User: How does a binder cover a helical surface where oily side chains lie among charged ones, when burying a charge without a partner is costly? The target is the ATP synthase epsilon chain from Candidatus Paceibacterota, and the binder is a nanobody, numbered sequentially along its chain.

Target: MKTFSLKIISQERELLDKPVQSLSVPGEDGELTILANHAALLSRLQMGELKYIANGVETSMVISRGFLSCSHENEVLVIADTAIEARELSVKKAQEAIEAAKKQILSSNKLEEQIQAEASLRLAMIELKVAKRSL

Starting nanobody: QVQLVESGGGLVQAGGSLRLSCGASGTSSTFEFEGWYRQASGKQRELVASIFSDGITIYADSVKGRFTISRDNAKNTVYLQMNSLKPEDTAVYYCKALVDERWGIYLYWGQGTQVTVSS

Modelled complex:
Amino acid sequence: MKTFSLKIISQERELLDKPVQSLSVPGEDGELTILANHAALLSRLQMGELKYIANGVETSMVISRGFLSCSHENEVLVIADTAIEARELSVKKAQEAIEAAKKQILSSNKLEEQIQAEASLRLAMIELKVAKRSL
Amino acid sequence: QVQLVESGGGLVQAGGSLRLSCGASGTSSTFEFEGWYRQASGKQRELVASIFSDGITIYADSVKGRFTISRDNAKNTVYLQMNSLKPEDTAVYYCKALVDERWGIYLYWGQGTQVTVSS
Repeated sequence: MKTFSLKIISQERELLDKPVQSLSVPGEDGELTILANHAALLSRLQMGELKYIANGVETSMVISRGFLSCSHENEVLVIADTAIEARELSVKKAQEAIEAAKKQILSSNKLEEQIQAEASLRLAMIELKVAKRSL
Repeated sequence: QVQLVESGGGLVQAGGSLRLSCGASGTSSTFEFEGWYRQASGKQRELVASIFSDGITIYADSVKGRFTISRDNAKNTVYLQMNSLKPEDTAVYYCKALVDERWGIYLYWGQGTQVTVSS
């Protein structure tokens, strides 16, 4: 099975650096799937679920917004503000994050703060959805 | 693919009432958060009212007591009842929804409906 190099970086920490068979990411305009010998590509990423297959095993991560860079040299870089593997997610913590985000929306009176609180709500809901699927 | 369609806008005299509707099509997915935003000419878009799937509601201070948001889950429709309308309520009103879909949680906006309140 053909592979490409995948590196995932969050908050200046390298979370992953290994060959993978495929990568699916939440692109700005929809889901993108990257395979070996892909074209060069730059894309903004929205928050969502990232999936990769390495050695026939699928791994999921929840990422915040970020960027995808695919080089001509079969190298793929994902940079995200936050990233967490599905197995590290907790239903309880995700539910708490949802309630915290709702409280932030309720207390906000500035558009920028409301937008940030709504983004936090969406991210927590994605985390809950992924955490529940891992049960 | 979800599509949000607003209706119920129009021209109304100050002190009058309008009821906006936001219908959703193209999904059987669960809505977690829906809201109404408005944008007056030359101003930033602002939150008017929101409703969560658990029934919690949020209102901007400028509309509290005059506007009521509600949801009919069977019809996949969110309503904004606007009473005691003022000229400063004149704006394009947008529906927004956060939808739980197979591949993720997505945010959708409607196209907007004009509300004009004459003095």

Expert: Each swap has to balance shape, charge and the displacement of water. The structures and binding effects here, however plausible, are computed rather than measured. Every trial is compared with the baseline, the best design up to that point.

User: The first trial is D100L in CDR3, where the aspartate forms a salt bridge with target K129. What happens?

Expert: Predicted binding is much weaker, so D100 stays. No reliable bound arrangement emerges. Leucine cannot pair with a lysine's charge, which suggests that the salt bridge matters.

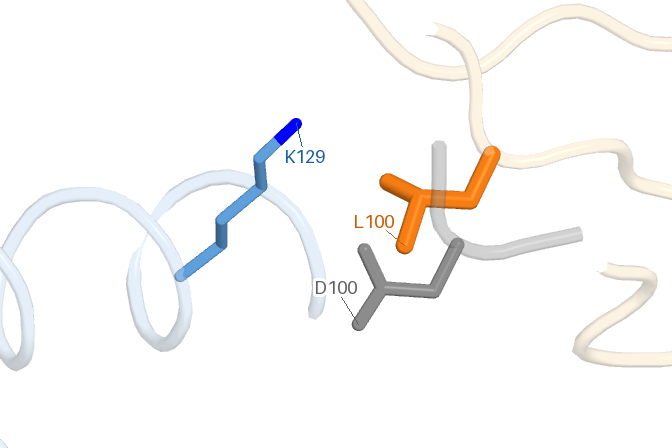
D100L beside target K129, with the old side chain gray, the new one orange and target residues blue. Dashes in these pictures mark polar contacts in a single prediction; some don't hold up in repeat predictions, and the text doesn't count them.

User: What about R102L? That CDR3 arginine only grazes target K129.

Expert: Predicted binding is about the same, and the swap is not kept. The nanobody shifts, but leucine also just brushes K129, so this position probably contributes little.

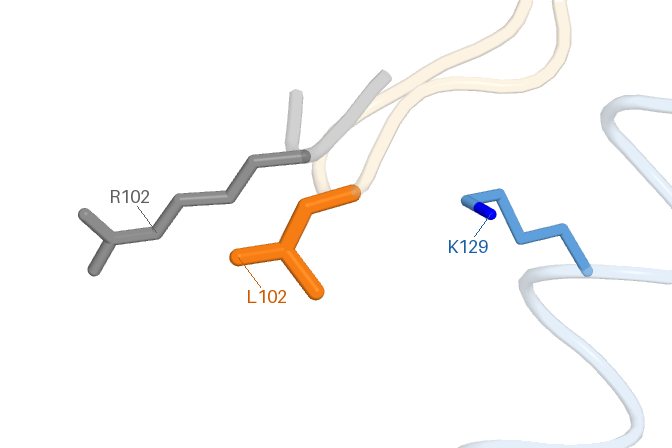
R102L with target K129.

User: In CDR2, F52 rests against target K102, I105 and L121. How does F52Q fare?

Expert: The calculation strongly disfavors it, and F52 remains. The nanobody cannot be placed with confidence. Polar glutamine is likely a poor substitute for a ring covering aliphatic side chains and the carbon stem of a lysine.

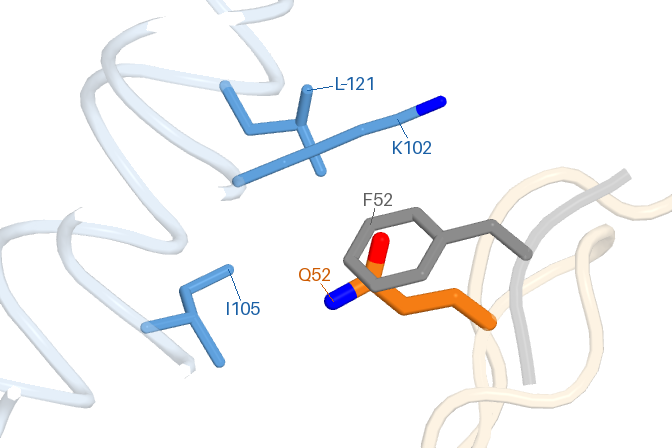
F52Q with target K102, I105 and L121.

User: Next is F33L/I105V. F33 in CDR1 touches target L121. The nanobody's own I105, in CDR3, lies against target R122, M125 and I126, with a backbone hydrogen bond to R122.

Expert: Predicted binding is stronger, and the pair enters the baseline. V105 preserves the isoleucine's contacts, while L33 meets target E118 in place of L121. The nanobody repositions, bringing its F52 onto target L106 and its D100 onto target M125, while its D54 loses a salt bridge to target K102. Smaller side chains may let it settle differently, but neither swap can be credited alone.

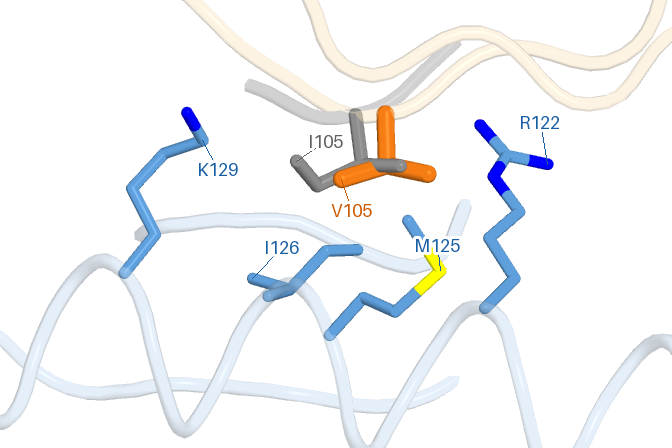
The nanobody's I105V with target R122, M125, I126 and K129.

User: L107 in CDR3 has no lasting contact with the target. What does L107F do?

Expert: It is favored by the calculation and carried forward. F107 lies against target E118 and R122, and nanobody L33 gains contact with target L121. The broader ring probably reaches the carbon portions of charged side chains that leucine misses.

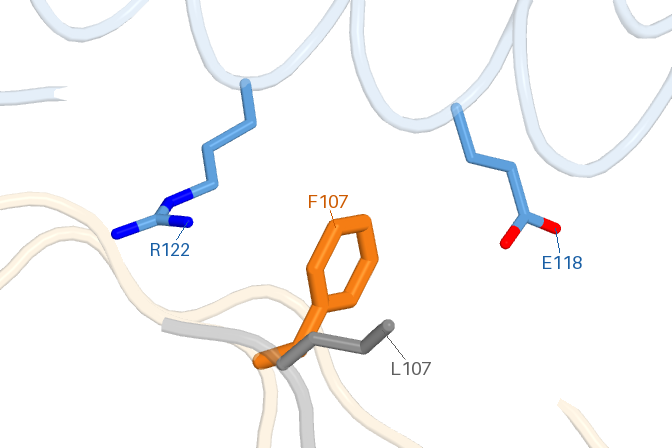
L107F with target E118 and R122.

User: With L33 now touching target E118 and L121, what comes of L33H?

Expert: The prediction hardly moves, so the baseline holds. Histidine contacts target I105 and E118, and nanobody D54 regains its salt bridge with target K102. Those gains may offset the lost contact with L121.

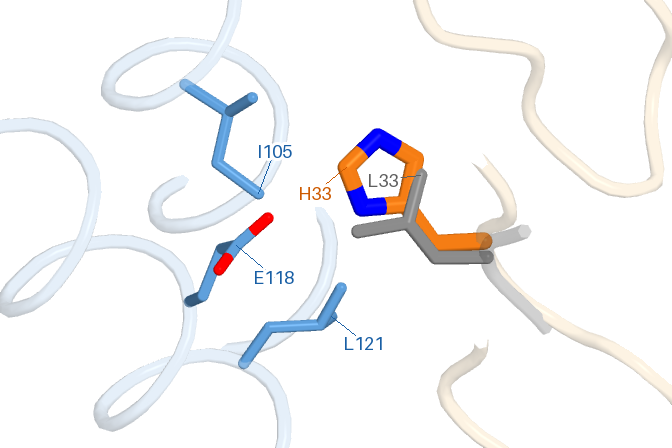
L33H with target I105, E118 and L121.

User: And F107I, replacing the ring that sits on target E118 and R122?

Expert: Predicted binding is weaker, and F107 is retained. Isoleucine reaches R122 but not E118, and nanobody framework residue L47 loses contact with target Q114. A branched aliphatic group apparently spans this patch less well than a flat ring.

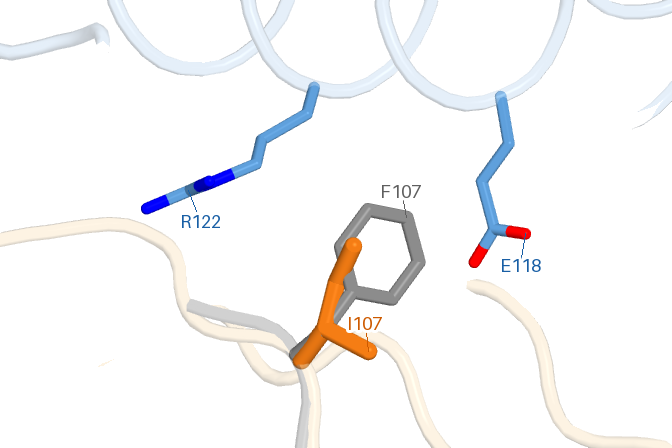
F107I with target E118 and R122.

User: How about L33Y? The leucine still lies against target E118 and L121.

Expert: This gives stronger predicted binding and becomes the baseline. Tyrosine keeps those contacts, adds target I105 and hydrogen-bonds to E118. Target K102 trades its salt bridge from nanobody E32 to D54, while nanobody F52 and V105 lose their packing against target L106 and R122, respectively. Tyrosine probably gains by combining wide coverage with a hydrogen bond, which neither leucine nor histidine achieves here.

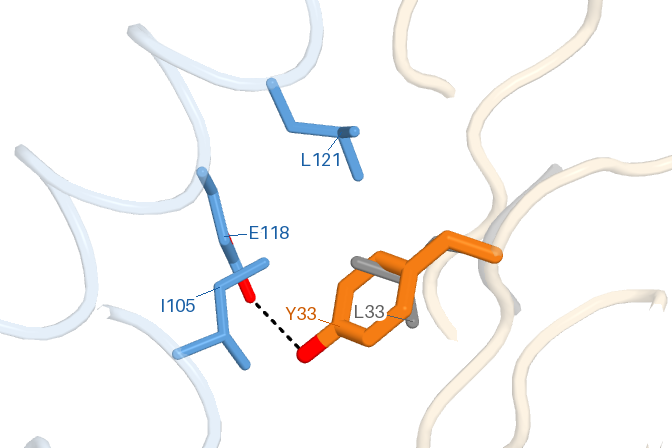
L33Y with target I105, E118 and L121.

User: E101 in CDR3 makes a backbone hydrogen bond to target K129. What is the effect of E101T?

Expert: The calculation shows no clear preference, leaving E101 in place. Threonine makes the same bond, as one might expect when the interaction runs through the backbone.

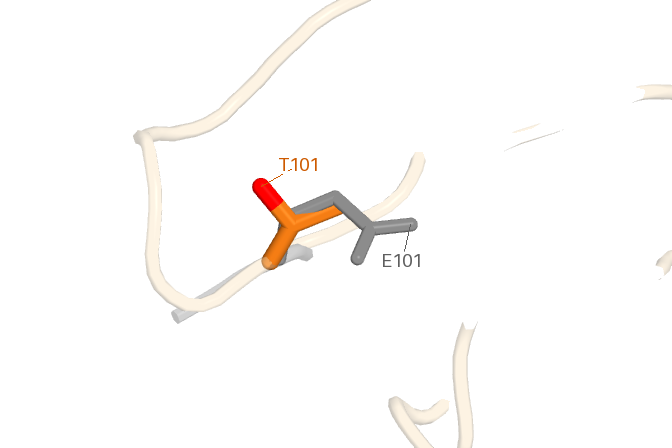
E101T, with no target residue near enough to draw.

User: Consider E32D/I58D. E32 in CDR1 touches target M125, and I58 in CDR2 touches target I105 and L106.

Expert: Predicted binding is essentially unchanged, and neither swap is adopted. D32 still meets M125, while D58 keeps only L106, which nanobody F52 now touches too. That extra packing may compensate for what the isoleucine provides.

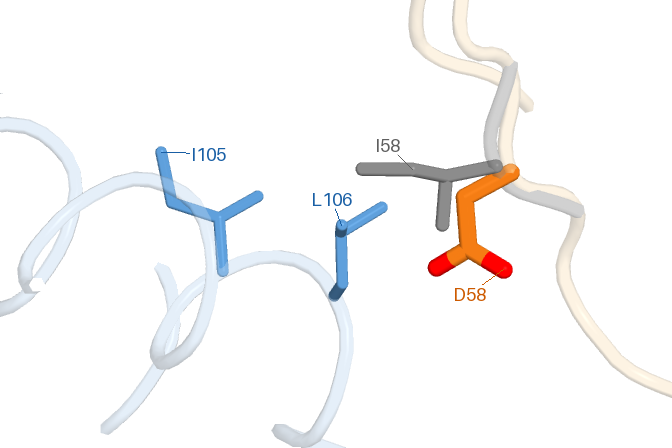
I58D with target I105 and L106.

User: What of D54Y/I58N? In CDR2, D54 pairs with the charge of target K102, and I58 covers target I105 and L106.

Expert: The pair comes out level in the calculation, so the baseline stands. Y54 leans on K102, and N58 touches L106 and hydrogen-bonds to the backbone of target I105. Nanobody Y33 adds a hydrogen bond to target Q114, and nanobody F52 and I56 reach L106. The new contacts may merely repay the lost salt bridge and isoleucine packing.

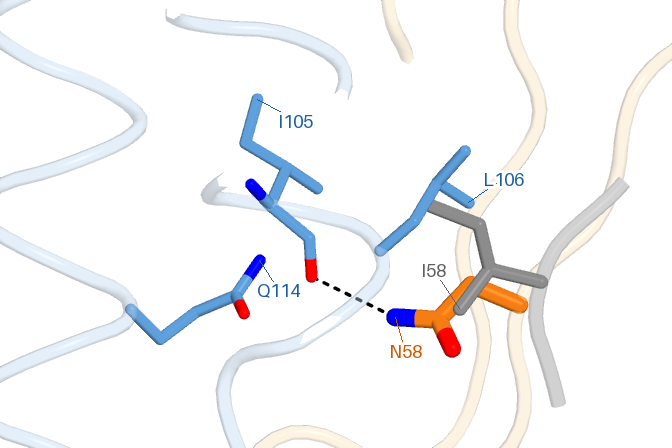
I58N with target I105, L106 and Q114.

User: E32T changes the glutamate lying against target M125. How does it compare?

Expert: Predicted binding is similar, and E32 stays. Threonine touches M125 just as glutamate and aspartate do, so this contact seems not to need a charge.

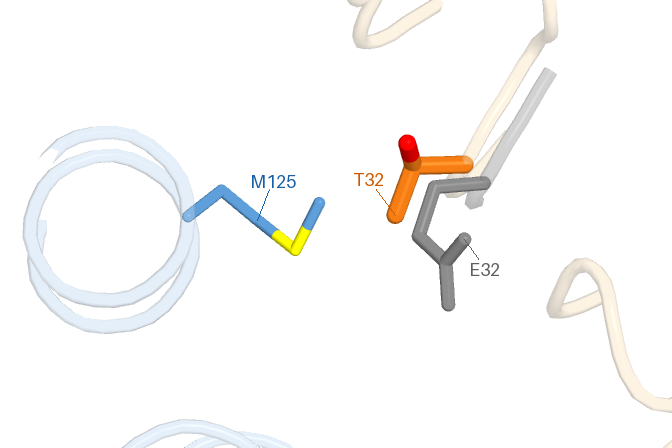
E32T with target M125.

User: Now take E101T/F107Y. E101 has its backbone bond to target K129, and F107 rests on target E118 and R122.

Expert: The calculation neither favors nor disfavors the pair, and it is set aside. Those contacts persist, Y107 hydrogen-bonds to the backbone of E118, and nanobody E32 forms a salt bridge with target K102. Since E101T alone is neutral, tyrosine appears to match phenylalanine, with the hydroxyl perhaps only trading a bond to water for one to protein.

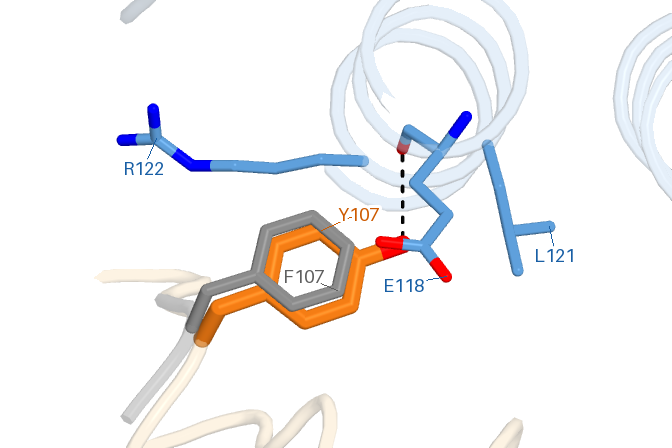
F107Y with target E118, L121 and R122.

User: What does I58L do at the position touching target I105 and L106?

Expert: It makes little difference to predicted binding and is not carried forward. Leucine keeps target I105, while nanobody F52 and I56 take over L106. Neighbors seem able to share this patch, which may explain the tolerance at position 58.

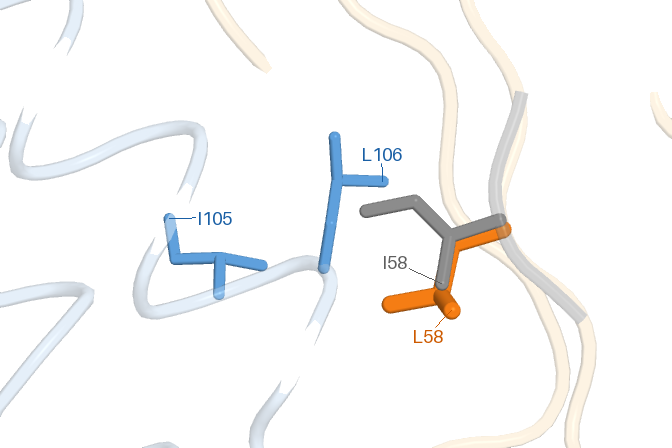
I58L with target I105 and L106.

User: Y106 in CDR3 only skims target Q46 and R122. And Y106Q?

Expert: Predicted binding holds steady, so Y106 remains. Glutamine hydrogen-bonds to R122, and nanobody E32 pairs with target K102. The contacts do not explain why these additions bring no gain.

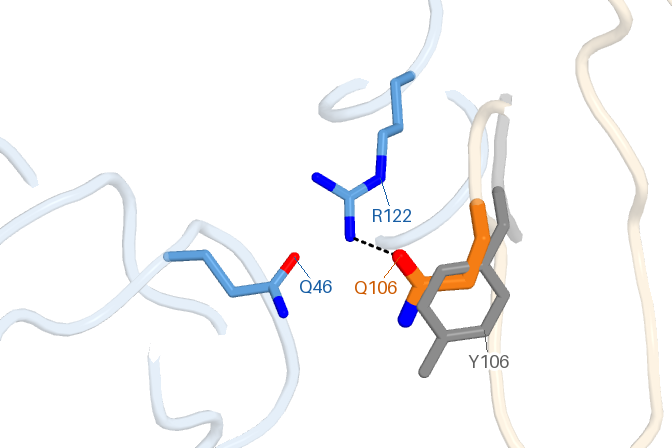
Y106Q with target Q46 and R122.

User: F107K puts a lysine where the ring meets target E118 and R122. What follows?

Expert: Predicted binding is far weaker, and the swap is dropped. Lysine loses the ring's contacts and ends up near target R65, another positive charge. Nanobody V105 regains packing on R122, but nanobody Y33 and L98 part from target I105 and M125, respectively. Charge repulsion probably compounds the loss of the ring.

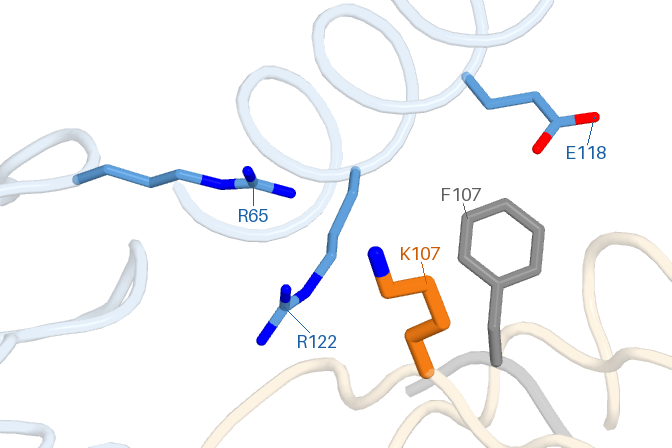
F107K with target R65, E118 and R122.

User: And F52K, with F52 currently against target K102 and I105?

Expert: It is heavily disfavored by the calculation, and the baseline keeps F52. There is no dependable model of the complex to read contacts from. As with glutamine, losing the nonpolar ring is a likely cause, and a positive charge near K102 may add to the cost.

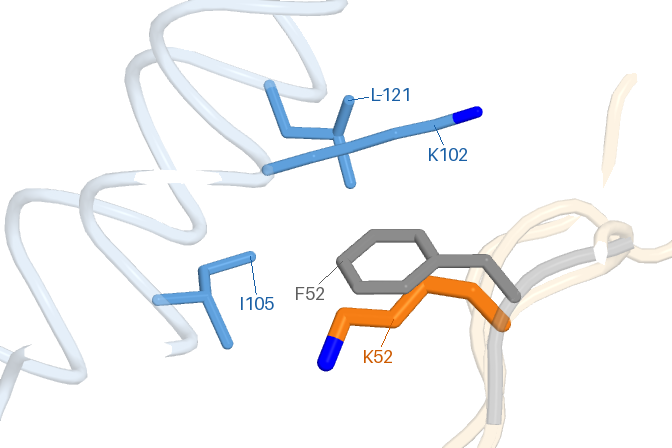
F52K with target K102, I105 and L121.

User: Which design comes out best overall?

Expert: It is the one carrying F33Y/I105V/L107F. Its predicted binding is much stronger than that of the starting nanobody, with moderate confidence in the modelled interface.

Final nanobody: QVQLVESGGGLVQAGGSLRLSCGASGTSSTFEYEGWYRQASGKQRELVASIFSDGITIYADSVKGRFTISRDNAKNTVYLQMNSLKPEDTAVYYCKALVDERWGVYFYWGQGTQVTVSS

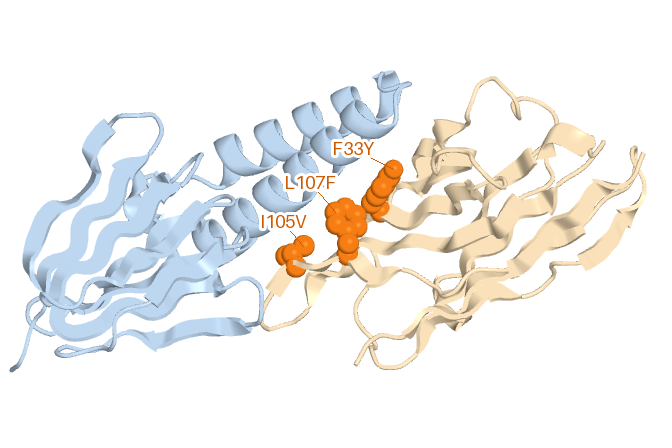
The final complex, with the target pale blue, the nanobody pale orange and side chains that differ from the start as orange spheres.

User: So what does this target want from a binder?

Expert: The predictions favor aromatic rings laid across its helical surface. At nanobody position 33, that means a tyrosine covering target I105 and L121 and hydrogen-bonding to E118. Position 52 suits phenylalanine against target K102 and I105, and position 107 suits phenylalanine or tyrosine over target E118 and R122. They also favor keeping the acidic D100 opposite target K129.

Around these, nanobody Y37 and K96 give target E118 polar partners, and nanobody L98 covers target L121, R122 and M125, though no trial tests them. Nanobody V105 fits against target M125 and I126, but its own benefit is not isolated. Nanobody positions 32, 54, 58, 101, 102 and 106 tolerate the swaps tried, some only tested in pairs, and extra hydrogen bonds there bring no clear predicted gain.

The calculation argues against replacing the acid at 100 with leucine, putting a polar or positive side chain at 52, or exchanging the ring at 107 for an aliphatic group or, especially, a positive charge.